Our starting design is a nanobody against an Hcp family effector of the type VI secretion system, from Pseudomonadota. Every structure and outcome here comes from a model's prediction, and none from an experiment.

The target: MPVPAYMTIEGATQGDISAGACSADSIGTLSKSSHEDEIMVQAFSGDIIVPKDPQSGQPSGQRVHDGFTITKIFDKSSPMLYQALSTGEQLNSVVLKWFRTAPSGEQEHYFTIEAKEATITGIRTQMPNCLDPNNNSFTHMEEVSFSYKEINWTHEVAGTSGTDSWNS

The starting nanobody: QVQLQESGGGLVQAGGSLRLSCAASGTSVEDNVMGWYRQAPGKEREFVATILPVGMRAYADSVKGRFTISRDNAKNTVYLQMNSLKPEDTAVYYCAVLAMLFSPPEYWGQGTQVTVSS

Numbering is sequential along each chain, without any antibody scheme. The nanobody's CDR2 and the framework just after it pair backbone to backbone with the target strand from G46 to V50. CDR2 and CDR3 lay nonpolar side chains on the target's I48, F111 and W153, while CDR1 offers acidic ones to target R100. This is our reference until the calculation favors something else.

We begin with E30Q, L52T and L101P. In CDR1, E30 forms a salt bridge with target R100 and a backbone hydrogen bond to target H155. L52 in CDR2 rests on target F111 and W153, and L101 in CDR3 also meets that tryptophan. The calculation strongly disfavors the design and finds no reliable pose. Lost charge, reduced nonpolar cover or a proline-constrained loop could each be responsible.

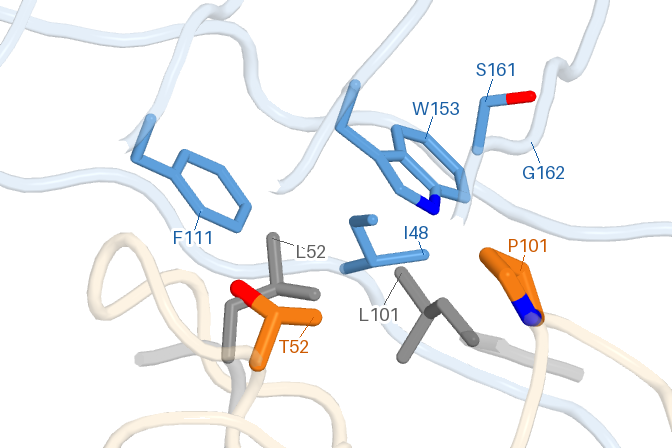
L101P and L52T on the reference pose near target F111 and W153, with old side chains gray, new ones orange and target residues blue. These views use one predicted model apiece and draw its polar contacts as dashes; a bond that most other predictions lack is treated as absent in the text.

Next come E30D, D31Y and F102Y. Both acids pair with target R100 and hydrogen-bond to H155, while F102 in CDR3 sits against target I48, V50, R63 and W153. This combination is heavily disfavored, with no dependable placement. Perhaps the charge pairing suffers, or the added hydroxyl at 102 suits its largely nonpolar surroundings poorly.

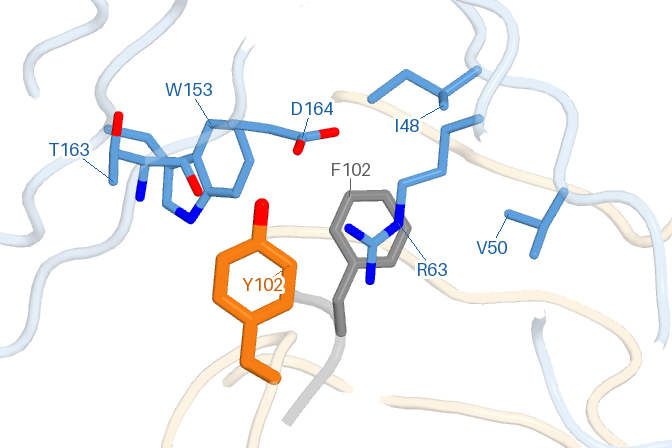
F102Y on the reference pose, among target I48, V50, R63 and W153.

Now take M100N alone. This CDR3 methionine lies along target W153 and T160 through G162. The design is strongly disfavored, and its pose is uncertain. A short, polar amide probably cannot replace a long, flexible nonpolar chain against the tryptophan.

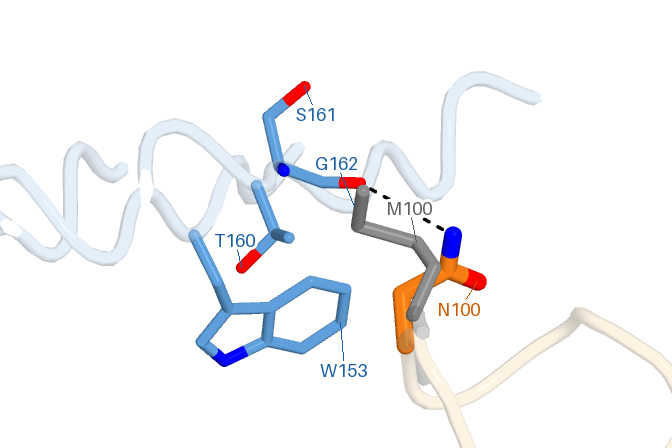
M100N beside target W153, T160, S161 and G162.

The following design combines D31G, L52F and Y59H. D31 engages target R100 and H155, L52 covers target F111 and W153, and Y59 pairs its backbone with target I48 and V50. The calculation disfavors it by a wide margin and cannot settle on a complex. Removing an acid or crowding the aromatic patch might explain that.

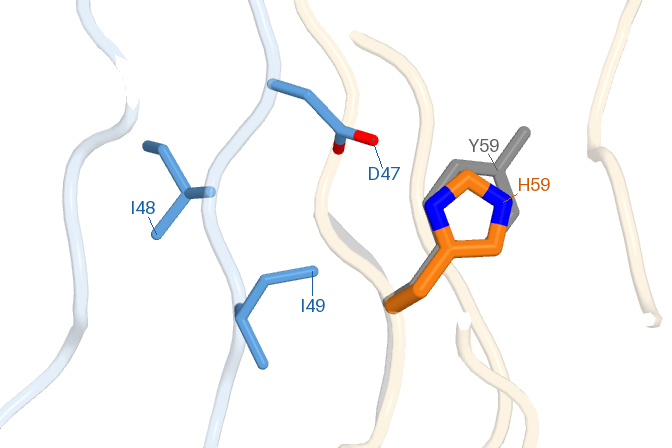
Y59H alongside target D47, I48 and I49.

Consider L52S, A58L and Y59W, all in CDR2. Besides the aromatic contacts of L52 and the strand pairing of Y59, this involves A58, which touches target I48. The result is sharply disfavored, without a trustworthy pose. Serine may leave a gap, and the larger neighbors may obstruct the strand.

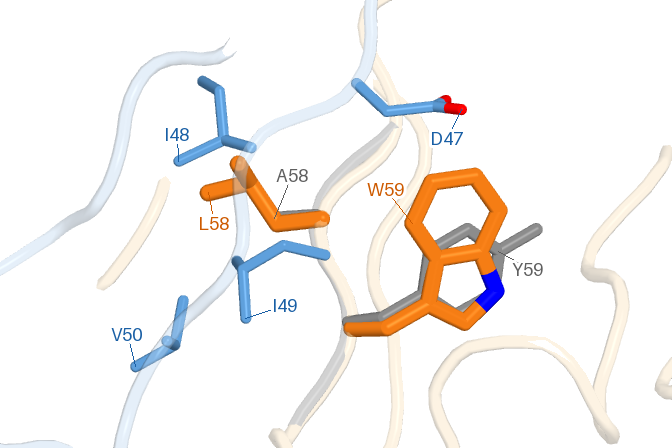
Y59W and A58L on the reference pose, along target D47 to V50.

We turn to E30Q, V54E and R57S. E30 pairs with target R100, and V54 in CDR2 nestles against target W98 and F111. R57 bonds through its backbone to target G46 and I48 and forms a salt bridge with target D47. Strongly disfavored, this design has no convincing placement. It removes charge partners and puts an acid against aromatic rings, and either could be costly.

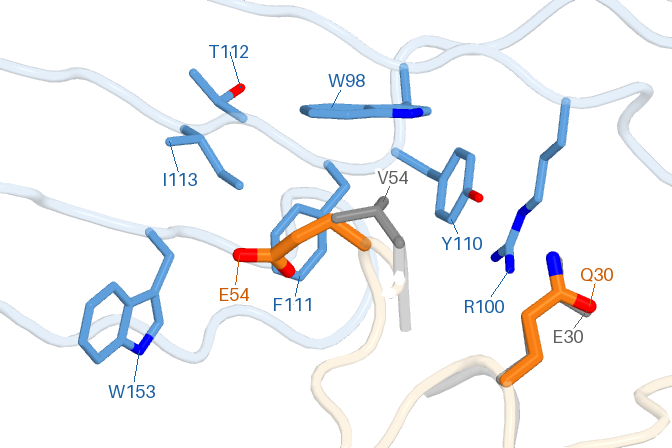
V54E and E30Q on the reference pose, near target W98, R100 and F111.

What about V54L by itself, at the same contact with target W98 and F111? The calculation strongly disfavors it, leaving the pose unresolved. Leucine is as nonpolar as valine, so the site probably selects for size and shape.

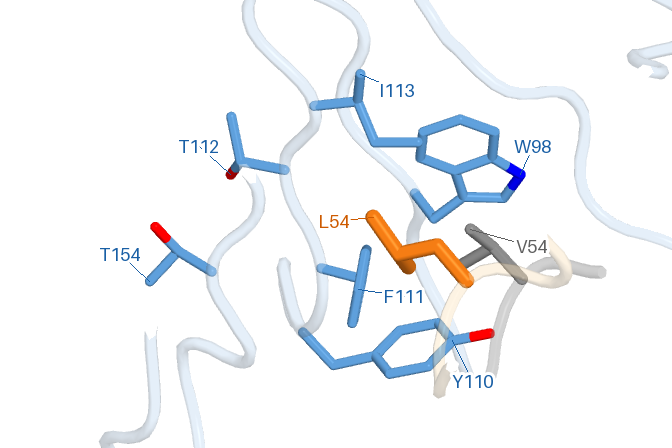
V54L on the reference pose, near target W98, F111 and I113.

Then we have V54I, R57Y and M100R, replacing the valine on target W98 and F111, the arginine paired with target D47, and the methionine on target W153. The design is heavily disfavored and cannot be placed with confidence. Extra bulk at 54 may matter, but the other replacements also alter charge, so we cannot assign the cause.

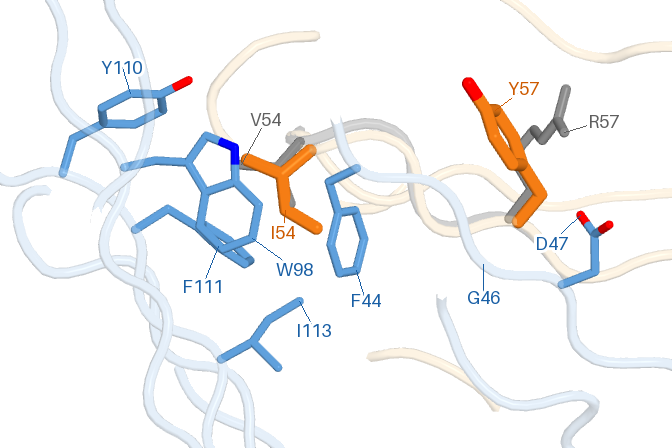
V54I and R57Y near target G46, D47, W98 and F111.

The next replacement is L101M, where leucine leans on target W153. This design is favored by the calculation and becomes the reference. Methionine keeps the tryptophan contact, the backbone of binder A99 gains a hydrogen bond to target T160, and binder M100 reaches target F111 and T154. An unbranched side chain may let CDR3 settle more closely.

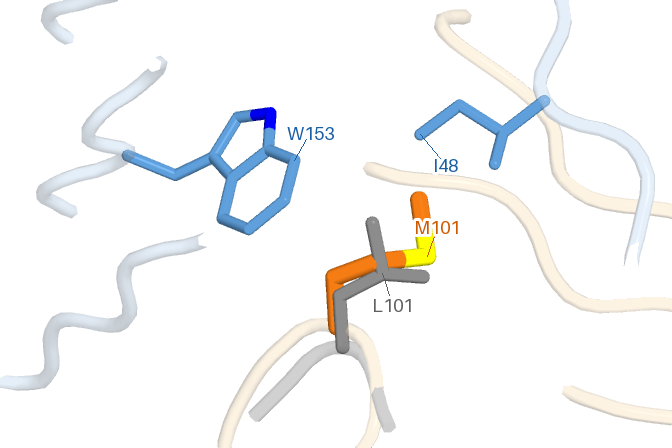
L101M near target I48 and W153.

With M101 in place, we try G55D in CDR2, where glycine only grazes target G46. The calculation favors it, so D55 joins the reference. Its backbone now hydrogen-bonds to that of target G46, and binder M56 picks up target I48 and F68, although M100 loses target F111 and T154. The benefit may come from a loop shape that extends the strand pairing, since the acid itself has no evident partner.

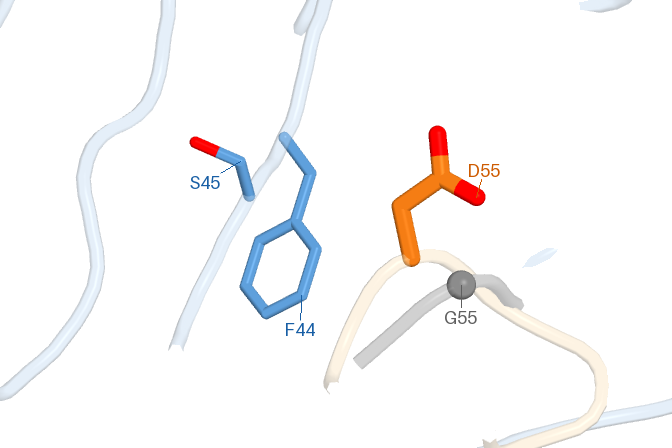
G55D beside target F44 and S45.

Now come E30A, D31S and V54H. The acids hold target R100 and H155, and the valine meets target W98 and F111. This design is strongly disfavored, with no credible pose. It gives up the CDR1 salt bridges and puts a larger, polar ring at 54, either of which might suffice.

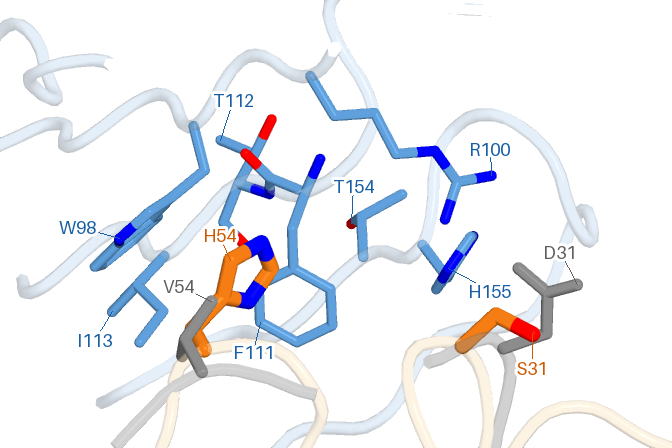
V54H and D31S on the reference pose, near target W98, R100, F111 and H155.

R57L stands alone. In the current reference, this arginine's steady contacts are backbone bonds to target G46 and I48. The calculation heavily disfavors the replacement and yields no firm pose. Leucine could make the same bonds, so they do not explain this. Attraction to target D47, seen in the starting design, may still matter.

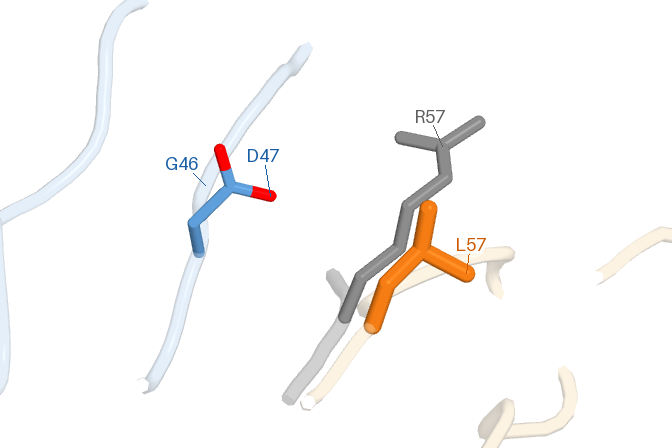
R57L next to target G46 and D47.

We move to L52S, D55N and M100F. L52 covers target F111 and W153, D55 pairs with target G46, and M100 lies on target W153, T160 and S161. The combination is sharply disfavored, its placement unclear. Shrinking one side chain on the tryptophan while stiffening another may spoil the fit.

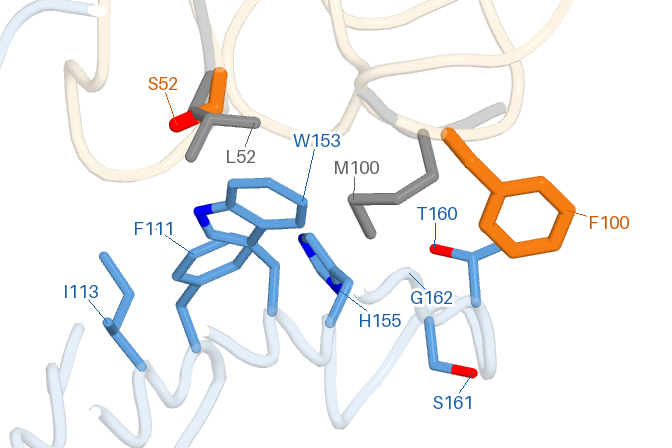
M100F and L52S on the reference pose, near target F111, W153 and T160.

S28T changes a CDR1 residue with no lasting target contact. The calculation is essentially indifferent, and we keep the reference. Threonine makes no steady contact either, which probably explains why.

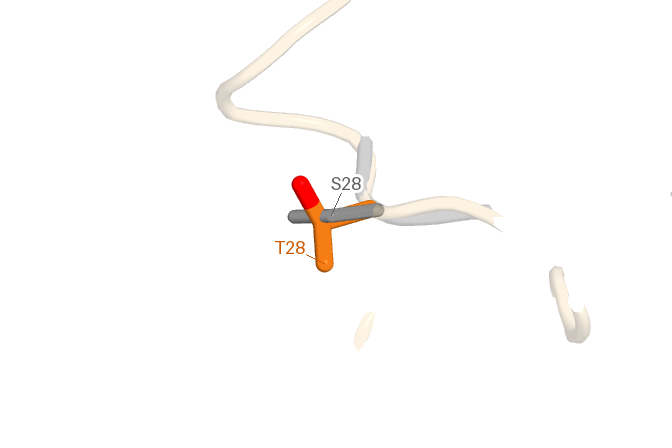
S28T, with no target residue near enough to draw.

Next are V33A, Y59L and L98Q. Neither V33 in CDR1 nor L98 in CDR3 steadily touches the target, while Y59 pairs with target I48 and V50. The design is favored, and all three replacements enter the reference. L59 preserves the backbone bonds, and A33 and Q98 stay off the target. Binder A99 now packs against target T160, and M100 regains target F111 and T154. Meanwhile binder E46 loses its salt bridge to target K52, and M56 leaves target F68. CDR3 may be seated better, though no single replacement can take the credit.

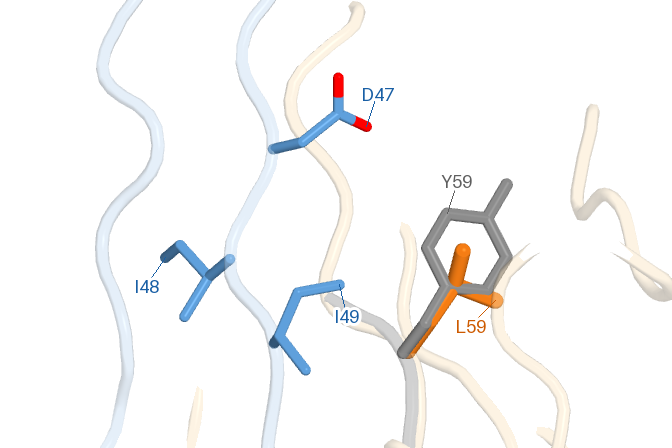
Y59L alongside target D47, I48 and I49.

M56L replaces a CDR2 methionine set among target F44, G46, I48, I151 and W153. It is disfavored by the calculation. Leucine keeps target G46, I48 and W153 and adds I113, but loses F44 and I151. Binder M100 also lets go of target T154, and F102 of target V50, although salt bridges form from binder E46 and K64 to target K52 and D66, respectively. Methionine's longer reach probably fills this pocket better.

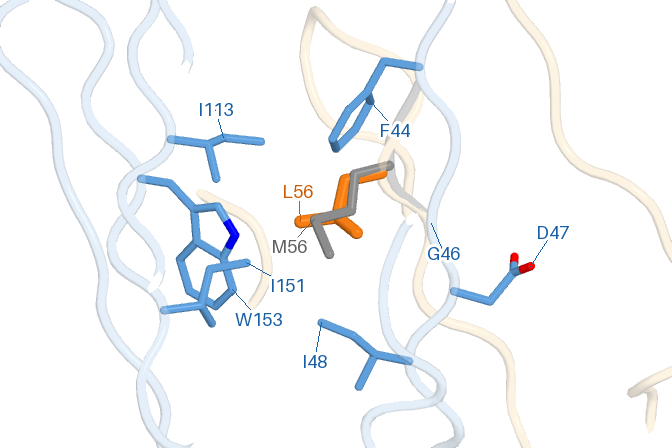
M56L among target F44, I48, I113, I151 and W153.

Take L52S, L59V and P104Y together. L52 rests on target F111 and W153, L59 pairs with the target strand, and P104 in CDR3 just brushes target Q58. The calculation strongly disfavors this design and offers no reliable pose. Lost nonpolar cover at 52 is again plausible, but that position never changes alone.

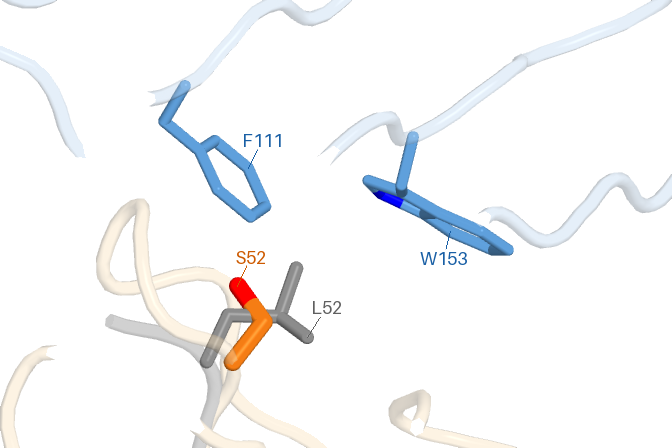
L52S on the reference pose, against target F111 and W153.

The best design therefore carries V33A, G55D, Y59L, L98Q and L101M. The calculation favors it greatly over the start, and its predicted interface is confident.

Its sequence: QVQLQESGGGLVQAGGSLRLSCAASGTSVEDNAMGWYRQAPGKEREFVATILPVDMRALADSVKGRFTISRDNAKNTVYLQMNSLKPEDTAVYYCAVQAMMFSPPEYWGQGTQVTVSS

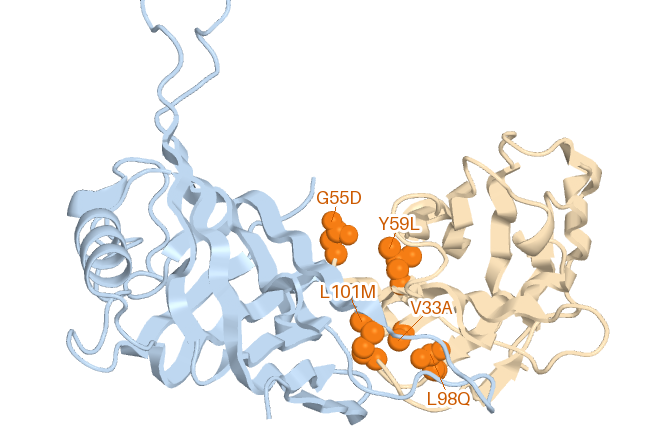
The final complex, with the target pale blue, the nanobody pale orange and side chains that differ from the start as orange spheres.

So what does this target want? The predictions favor backbone pairing with its G46 to V50 strand through binder positions 55, 57, 59 and 61, with aspartate at 55 and arginine at 57, beside target D47. They favor well-fitted nonpolar side chains on the target's aromatic surface: compact valine at 54, and methionine at 56, 100 and 101. Every favored design also keeps L52, F102 and the acids at 30 and 31 facing target R100, though these are only ever changed in combination.

The predictions argue against a short polar residue at 100, and against leucine at 54, 56 or 57. Even a swap between similar nonpolar residues can cost a great deal here, so shape appears to count as much as hydrophobicity.